Target, a response regulator receiver domain-containing protein from Actinomycetes: MCGVIRVLVVDDEPDVRDLIVRWLRRDGHDVLASGSGAGALAAVEQHGMPDVALLDVAMPGMDGITLLTELRRRDPGLAAMFVTALWTPADMNRIRETGADHLAKPFTVTVLGHAVRRLAPGAGQ

Starting minibinder, 70 residues: SAVERIEKVIEASKKKIKEAVKQGDVKKAIEIYYEGIATIFKIAEGRVPPKTLKKLRRRLDRFIMKAINQ

The predicted pose of the binder on its target:
Amino acid sequence: MCGVIRVLVVDDEPDVRDLIVRWLRRDGHDVLASGSGAGALAAVEQHGMPDVALLDVAMPGMDGITLLTELRRRDPGLAAMFVTALWTPADMNRIRETGADHLAKPFTVTVLGHAVRRLAPGAGQ
Amino acid sequence: SAVERIEKVIEASKKKIKEAVKQGDVKKAIEIYYEGIATIFKIAEGRVPPKTLKKLRRRLDRFIMKAINQ
């Protein structure tokens, strides 16, 4: 199936968020972006669920782990990956408990592109 | 102060990262980044509020991401 991947990008750092969005759109993906967990939920309400979610962990207010829980109430099978700077072993344990993959900053656009395509529906085919 | 020392490490790391990227050596740029992060955490240990340390680290994080993906 030829398909555009819909990617939700949530990161409270504007420069990094804009870089990720530009890279994904250049790769042909349809990208929905937000600077906050609450904003991401509102965007999903308005525009529908993504195929893949890329979530920063450490955000003010609703963190990325709580956000993933909320998104998975709507779509329990939502493919997601945390995209974050690793801070502490405790952060790693929290990520591990979700069962979602992670991609540590810094990374290249090539690594990000491969990870998104690996997560996309039908990647195993 | 600890903050001033950390700011100097950030600027020194940025300079070295720029040189590595100019030479096409992304792997070295990332190594320099991690060395800078380690030094920042060592200086900050017990001396810098966590929110301040997060803001300082973000400056280097933004820089490395842009530098290696130019």

The target's site includes an acidic patch (Asp12, Glu13, Asp15), nonpolar helix residues (Val16, Leu19, Trp23), a loop bearing Leu86 and Trp87, and the stretch from Ala104 to Val109. The binder faces it with helices 2 and 3. All structures and binding effects here are model predictions, and experiments might disagree.

Each mutant is built on and compared with the template, the best design so far. Edited residues are the binder's, and the partners they touch are the target's.

Q: The first mutant has alanine in place of Lys15, glutamate in place of Arg58 and leucine in place of Asp61. Lys15 has no lasting partner, Arg58 forms salt bridges with Asp12 and Glu13, and Asp61 grazes Ala85. What happens?

A: It is predicted to bind more tightly and becomes the template. Leu61 nestles against Val16, Lys105 and Pro106, and binder Lys54 now pairs with Asp12. Better nonpolar packing plausibly outweighs putting Glu58 beside two like charges, though no edit is tested alone.

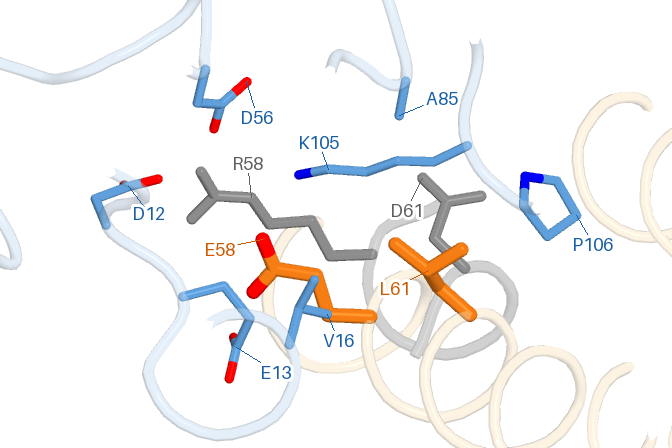
Glu58 and Leu61 near target Asp12, Glu13, Val16 and Pro106, with old side chains gray, new ones orange and target residues blue. Throughout, dashed lines are the polar contacts of just the one model drawn; the text goes by what most predictions agree on, which may be fewer bonds.

Q: Val26 brushes Thr108, Phe41 rests on Leu86, and Arg62 forms a salt bridge with Asp15. What if asparagine, tyrosine and glutamine, respectively, take their places?

A: The calculation disfavors this mutant. Asn26 has no steady partner, Tyr41 only skims Leu86, and Gln62 touches Asp15 without pairing charges. The lost salt bridge is one likely cost.

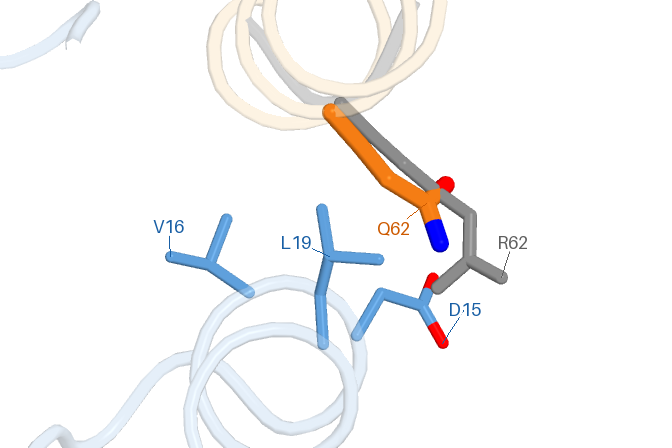
Glutamine in place of Arg62, beside target Asp15, Val16 and Leu19.

Q: Tyr33 lies against Pro106, and Glu58 sits near Asp12 and Glu13. How does phenylalanine in place of Tyr33 fare alongside valine in place of Glu58?

A: The pair is predicted to be tolerated, with no clear gain, so the template stays. Phe33 keeps Pro106, suggesting the hydroxyl is dispensable. Val58 touches Glu13 without charge repulsion, while binder Phe41 loses Leu86.

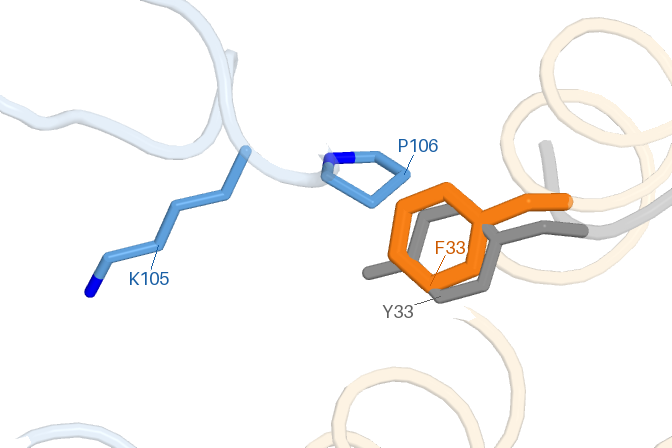
Phenylalanine in place of Tyr33, beside target Lys105 and Pro106.

Q: With the same starting contacts, what about aspartate in place of Tyr33 and isoleucine in place of Glu58?

A: Weaker binding is predicted. Both keep a partner, Pro106 and Glu13 respectively, but binder Tyr34 loses its hydrogen bond to the Lys105 backbone and Phe41 leaves Leu86. A small charged group probably covers proline less well than a ring.

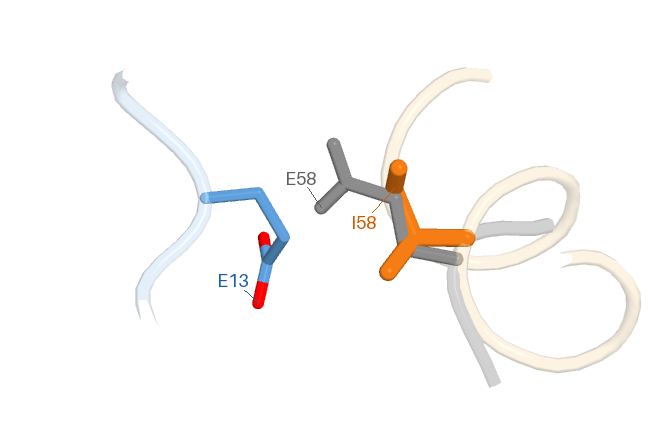
Isoleucine in place of Glu58, beside target Glu13.

Q: Phe41 touches Leu86, while Met65 spans Trp23, Pro106 and Phe107. What follows from tryptophan in place of Phe41 and valine in place of Met65?

A: These edits are expected to hurt. Trp41 finds no stable partner, Val65 retains only Pro106, and binder Ile68 loses Phe107. Valine seems too short for this hydrophobic patch, and a new salt bridge from binder Lys66 to Asp15 does not compensate.

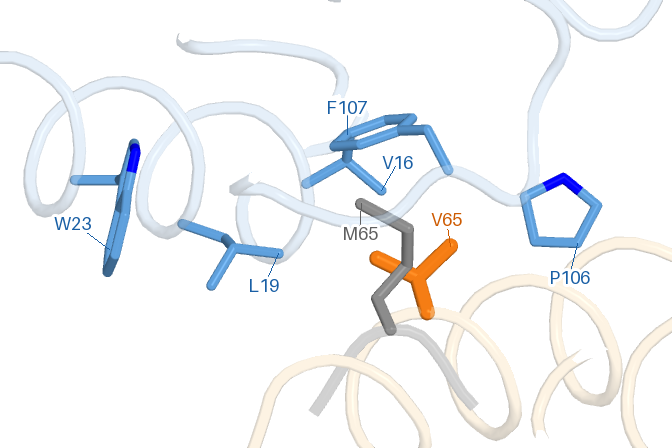
Valine in place of Met65, near target Trp23, Pro106 and Phe107.

Q: Consider phenylalanine in place of Tyr33 (on Pro106), leucine in place of Arg62 (paired with Asp15) and threonine in place of Ile68 (on Phe107 and Thr108). What is the effect?

A: The mutant is predicted to bind more weakly. Phe33 keeps Pro106, and Leu62 touches Asp15 and Val16 without a salt bridge. Thr68 hardly reaches Thr108, and binder Asn69 loses its hydrogen bond to Phe107. The edits at 62 and 68 are the likelier causes, since Phe33 was tolerated earlier.

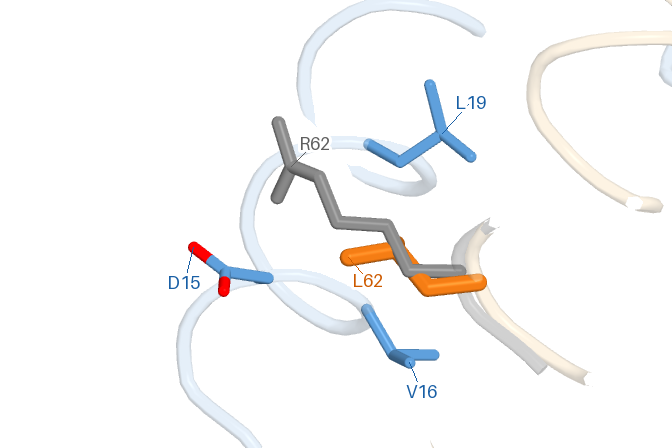
Leucine in place of Arg62, beside target Asp15, Val16 and Leu19.

Q: Ile68 contacts Phe107 and Thr108. Asn69 touches Trp23, Thr108 and Val109 and hydrogen-bonds to the backbone of Phe107 and Val109. What do methionine in place of Ile68 and lysine in place of Asn69 do?

A: They are predicted to be severely damaging. The model cannot place the binder reliably, so new contacts are unknown. Lysine probably cannot reproduce the short amide's backbone bonds.

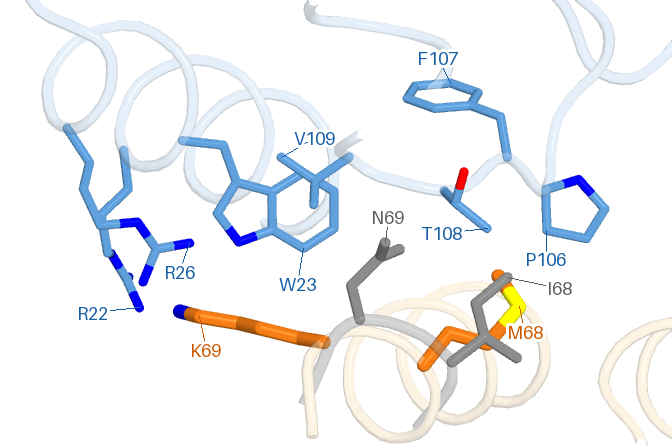
Met68 and Lys69 overlaid on the template's pose, near target Trp23, Phe107, Thr108 and Val109.

Q: Glu35 has no steady partner, and Phe41 leans on Leu86. How does a mutant fare with lysine in place of Glu35 and asparagine in place of Phe41?

A: It is favored by the calculation and becomes the template. Neither new residue holds a lasting contact, so the contacts do not explain the gain. The ring at 41 appears dispensable.

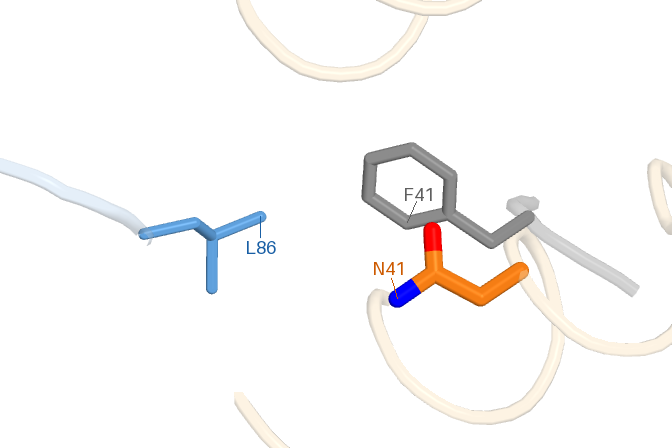
Asparagine in place of Phe41, near target Leu86.

Q: Tyr34 touches Pro106 and hydrogen-bonds to the Lys105 backbone. Arg62 now bridges to both Glu13 and Asp15. What about phenylalanine in place of Tyr34 and glutamine in place of Arg62?

A: The calculation disfavors them. Phe34 keeps Pro106 but has no hydroxyl for the backbone bond, and Gln62 trades the salt bridges for hydrogen bonding with Asp15. Either loss could be responsible.

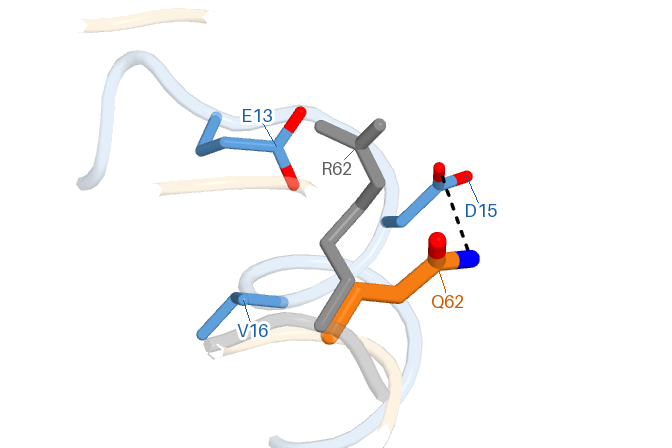
Glutamine in place of Arg62, beside target Glu13, Asp15 and Val16.

Q: Ile30 touches Pro106, and Asn69 bonds to the backbone of Phe107 and Val109. What comes of valine in place of Ile30 and leucine in place of Asn69?

A: Much weaker binding is predicted. Val30 keeps Pro106, but Leu69 meets Leu19 and makes neither bond. Binder Leu61 loses Val16 and Ile68 loses Phe107, while Ile37 and Arg57 gain Trp87. This suggests the binder shifts without its asparagine anchor.

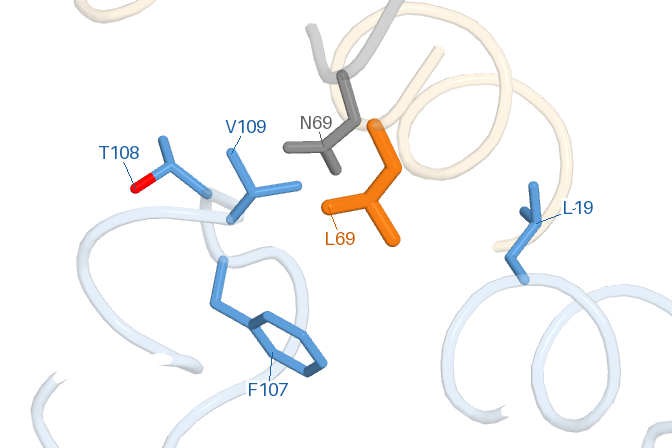
Leucine in place of Asn69, near target Leu19, Phe107 and Val109.

Q: Arg57 rests against Leu86, and Ile64 against Pro106. What is the effect of glutamine in place of Arg57 with valine in place of Ile64?

A: It is predicted to be damaging. Val64 still meets Pro106, but Gln57 loses touch with the target, and binder Arg62 gives up its bridge to Glu13. Those losses may matter more than the smaller side chain at 64.

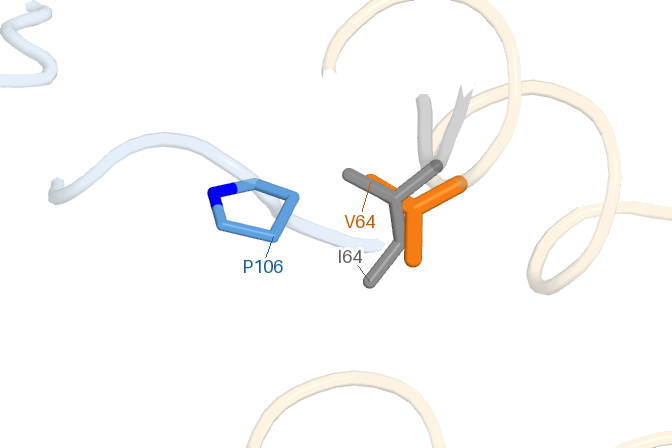
Valine in place of Ile64, beside target Pro106.

Q: Take glutamine in place of Arg62 (paired with Glu13 and Asp15), histidine in place of Ile64 (on Pro106) and leucine in place of Ile68 (on Phe107). What results?

A: The mutant is strongly disfavored by the calculation, and its placement is too uncertain to read contacts. Removing a charge while reshaping two packing residues may disturb too much of helix 3.

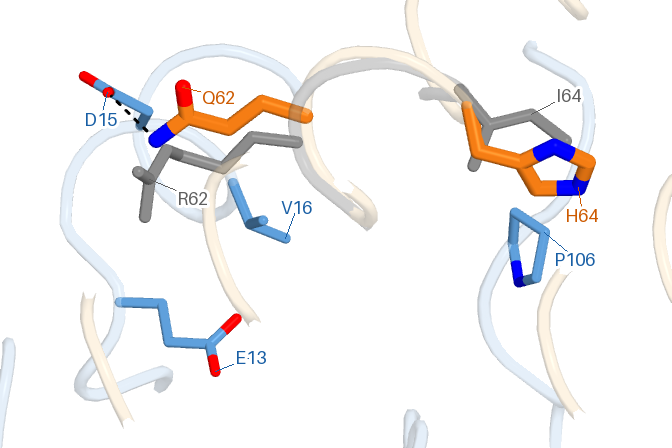
Gln62 and His64 near target Glu13, Asp15, Val16 and Pro106.

Q: Arg5, in helix 1, has no steady partner, while Ile30 and Ile64 both touch Pro106. What if glutamate, lysine and threonine, respectively, take their places?

A: Predicted binding is about unchanged, and the template stays. Glu5 remains unengaged, and Lys30 and Thr64 both keep Pro106. Their carbon atoms apparently supply enough contact despite their polar groups.

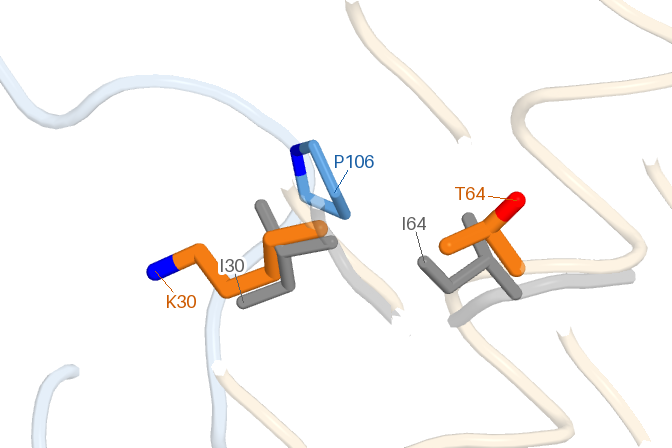
Lys30 and Thr64 beside target Pro106.

Q: Tyr34 bonds to the Lys105 backbone and, like Ile64, touches Pro106. How do phenylalanine in place of Tyr34 and leucine in place of Ile64 fare?

A: They are expected to hurt badly. Both still meet Pro106 and Phe34 adds Trp87, but the hydrogen bond disappears. Binder Ile30, Leu61 and Ile68 lose Pro106, Val16 and Phe107, respectively. The missing hydroxyl or leucine's different branching may unseat the interface.

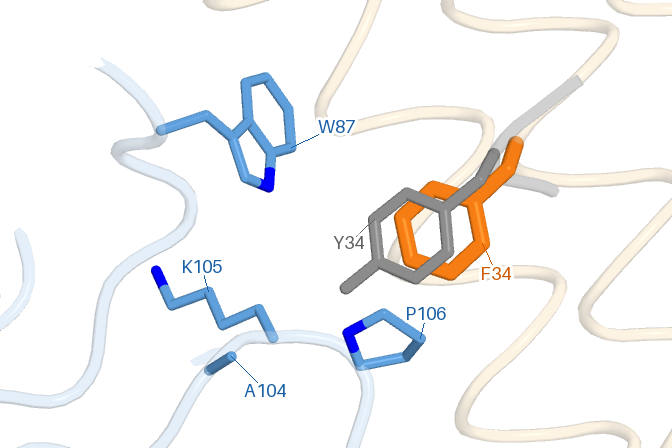
Phenylalanine in place of Tyr34, near target Trp87, Lys105 and Pro106.

Q: What happens with threonine in place of Ile30 (on Pro106), isoleucine in place of Arg62 (paired with Glu13 and Asp15) and arginine in place of Met65 (on Pro106 and Phe107)?

A: The mutant is predicted to bind far more weakly, with no dependable binding arrangement. Plausibly the charges are misplaced: one leaves the acidic patch and another lands on a hydrophobic surface.

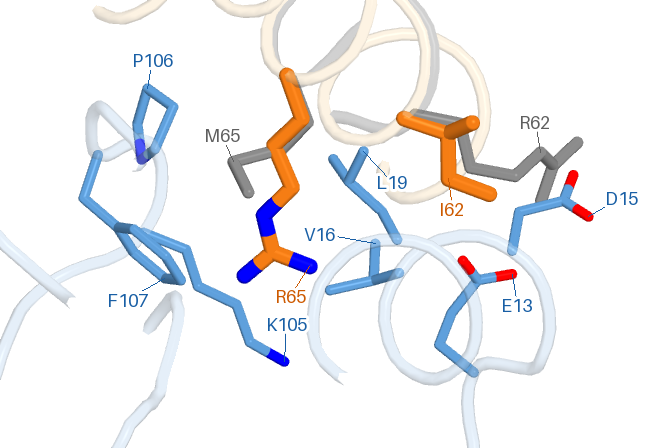
Ile62 and Arg65 overlaid on the template's pose, near target Glu13, Asp15, Pro106 and Phe107.

Q: Tyr33 lies on Pro106, and Asn69 holds the backbone of Phe107 and Val109. What about histidine in place of Tyr33 and tyrosine in place of Asn69?

A: The calculation disfavors this pair. His33 keeps Pro106, while Tyr69 lies against Leu19 and Trp23 without the backbone bonds. Binder Ile37, Asn41 and Arg57 gain Trp87, apparently too little to offset that loss.

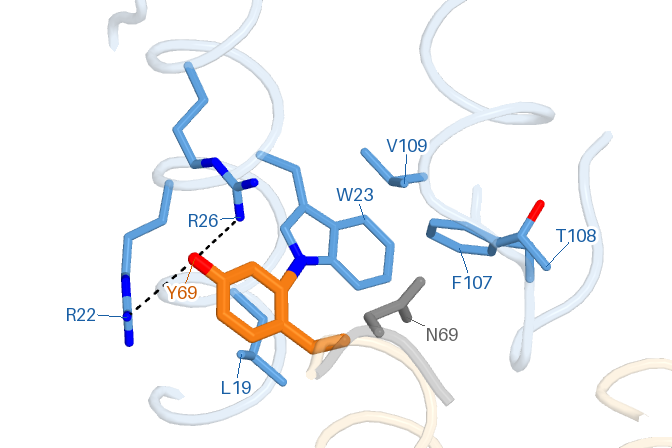
Tyrosine in place of Asn69, near target Leu19, Trp23, Phe107 and Val109.

Q: Tyr33 and Ile64 both contact Pro106. What results from phenylalanine in place of Tyr33 and threonine in place of Ile64?

A: The pair is predicted to be advantageous and is kept. Both retain Pro106, and Phe33 also reaches Trp87. Binder Ile37 and Arg57 settle against Trp87, and Asn41 hydrogen-bonds to its backbone. Engaging that loop while keeping the Tyr34 and Asn69 bonds probably helps. Each edit earlier appeared in a neutral mutant, so neither earns sole credit.

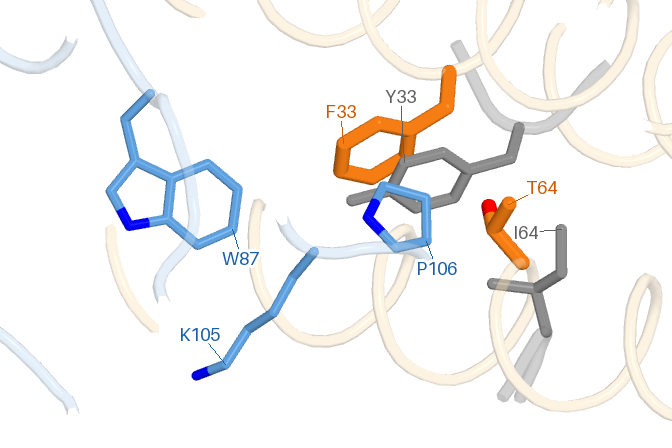
Phe33 and Thr64 near target Trp87, Lys105 and Pro106.

That mutant is the best overall, predicted to bind far more tightly than the start through a confidently modelled interface. It carries Ala15, Phe33, Lys35, Asn41, Glu58, Leu61 and Thr64.

Final sequence: SAVERIEKVIEASKAKIKEAVKQGDVKKAIEIFYKGIATINKIAEGRVPPKTLKKLRERLLRFTMKAINQ

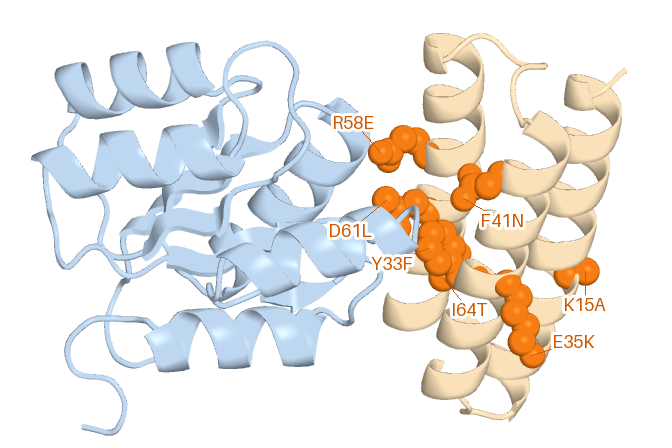
The final complex, target pale blue and binder pale orange, with side chains that differ from the start as orange spheres.

For this target, the predictions favor nonpolar cover over Pro106 and Phe107: a ring at binder position 33, leucine at 61, methionine at 65 and isoleucine at 68. Positions 30 and 64 accept some polarity, with threonine suiting 64. They favor binder Tyr34 and Asn69 for hydrogen bonds to the target backbone, and Arg62 and Lys54 facing the acidic patch. Binder Phe33, Ile37, Asn41 and Arg57 add a hold on the target's Trp87.

They disfavor mutants that replace Asn69 or Arg62, remove the hydroxyl of Tyr34, shorten or charge Met65, or alter Ile68. These edits always came with others, so their individual costs remain inferences.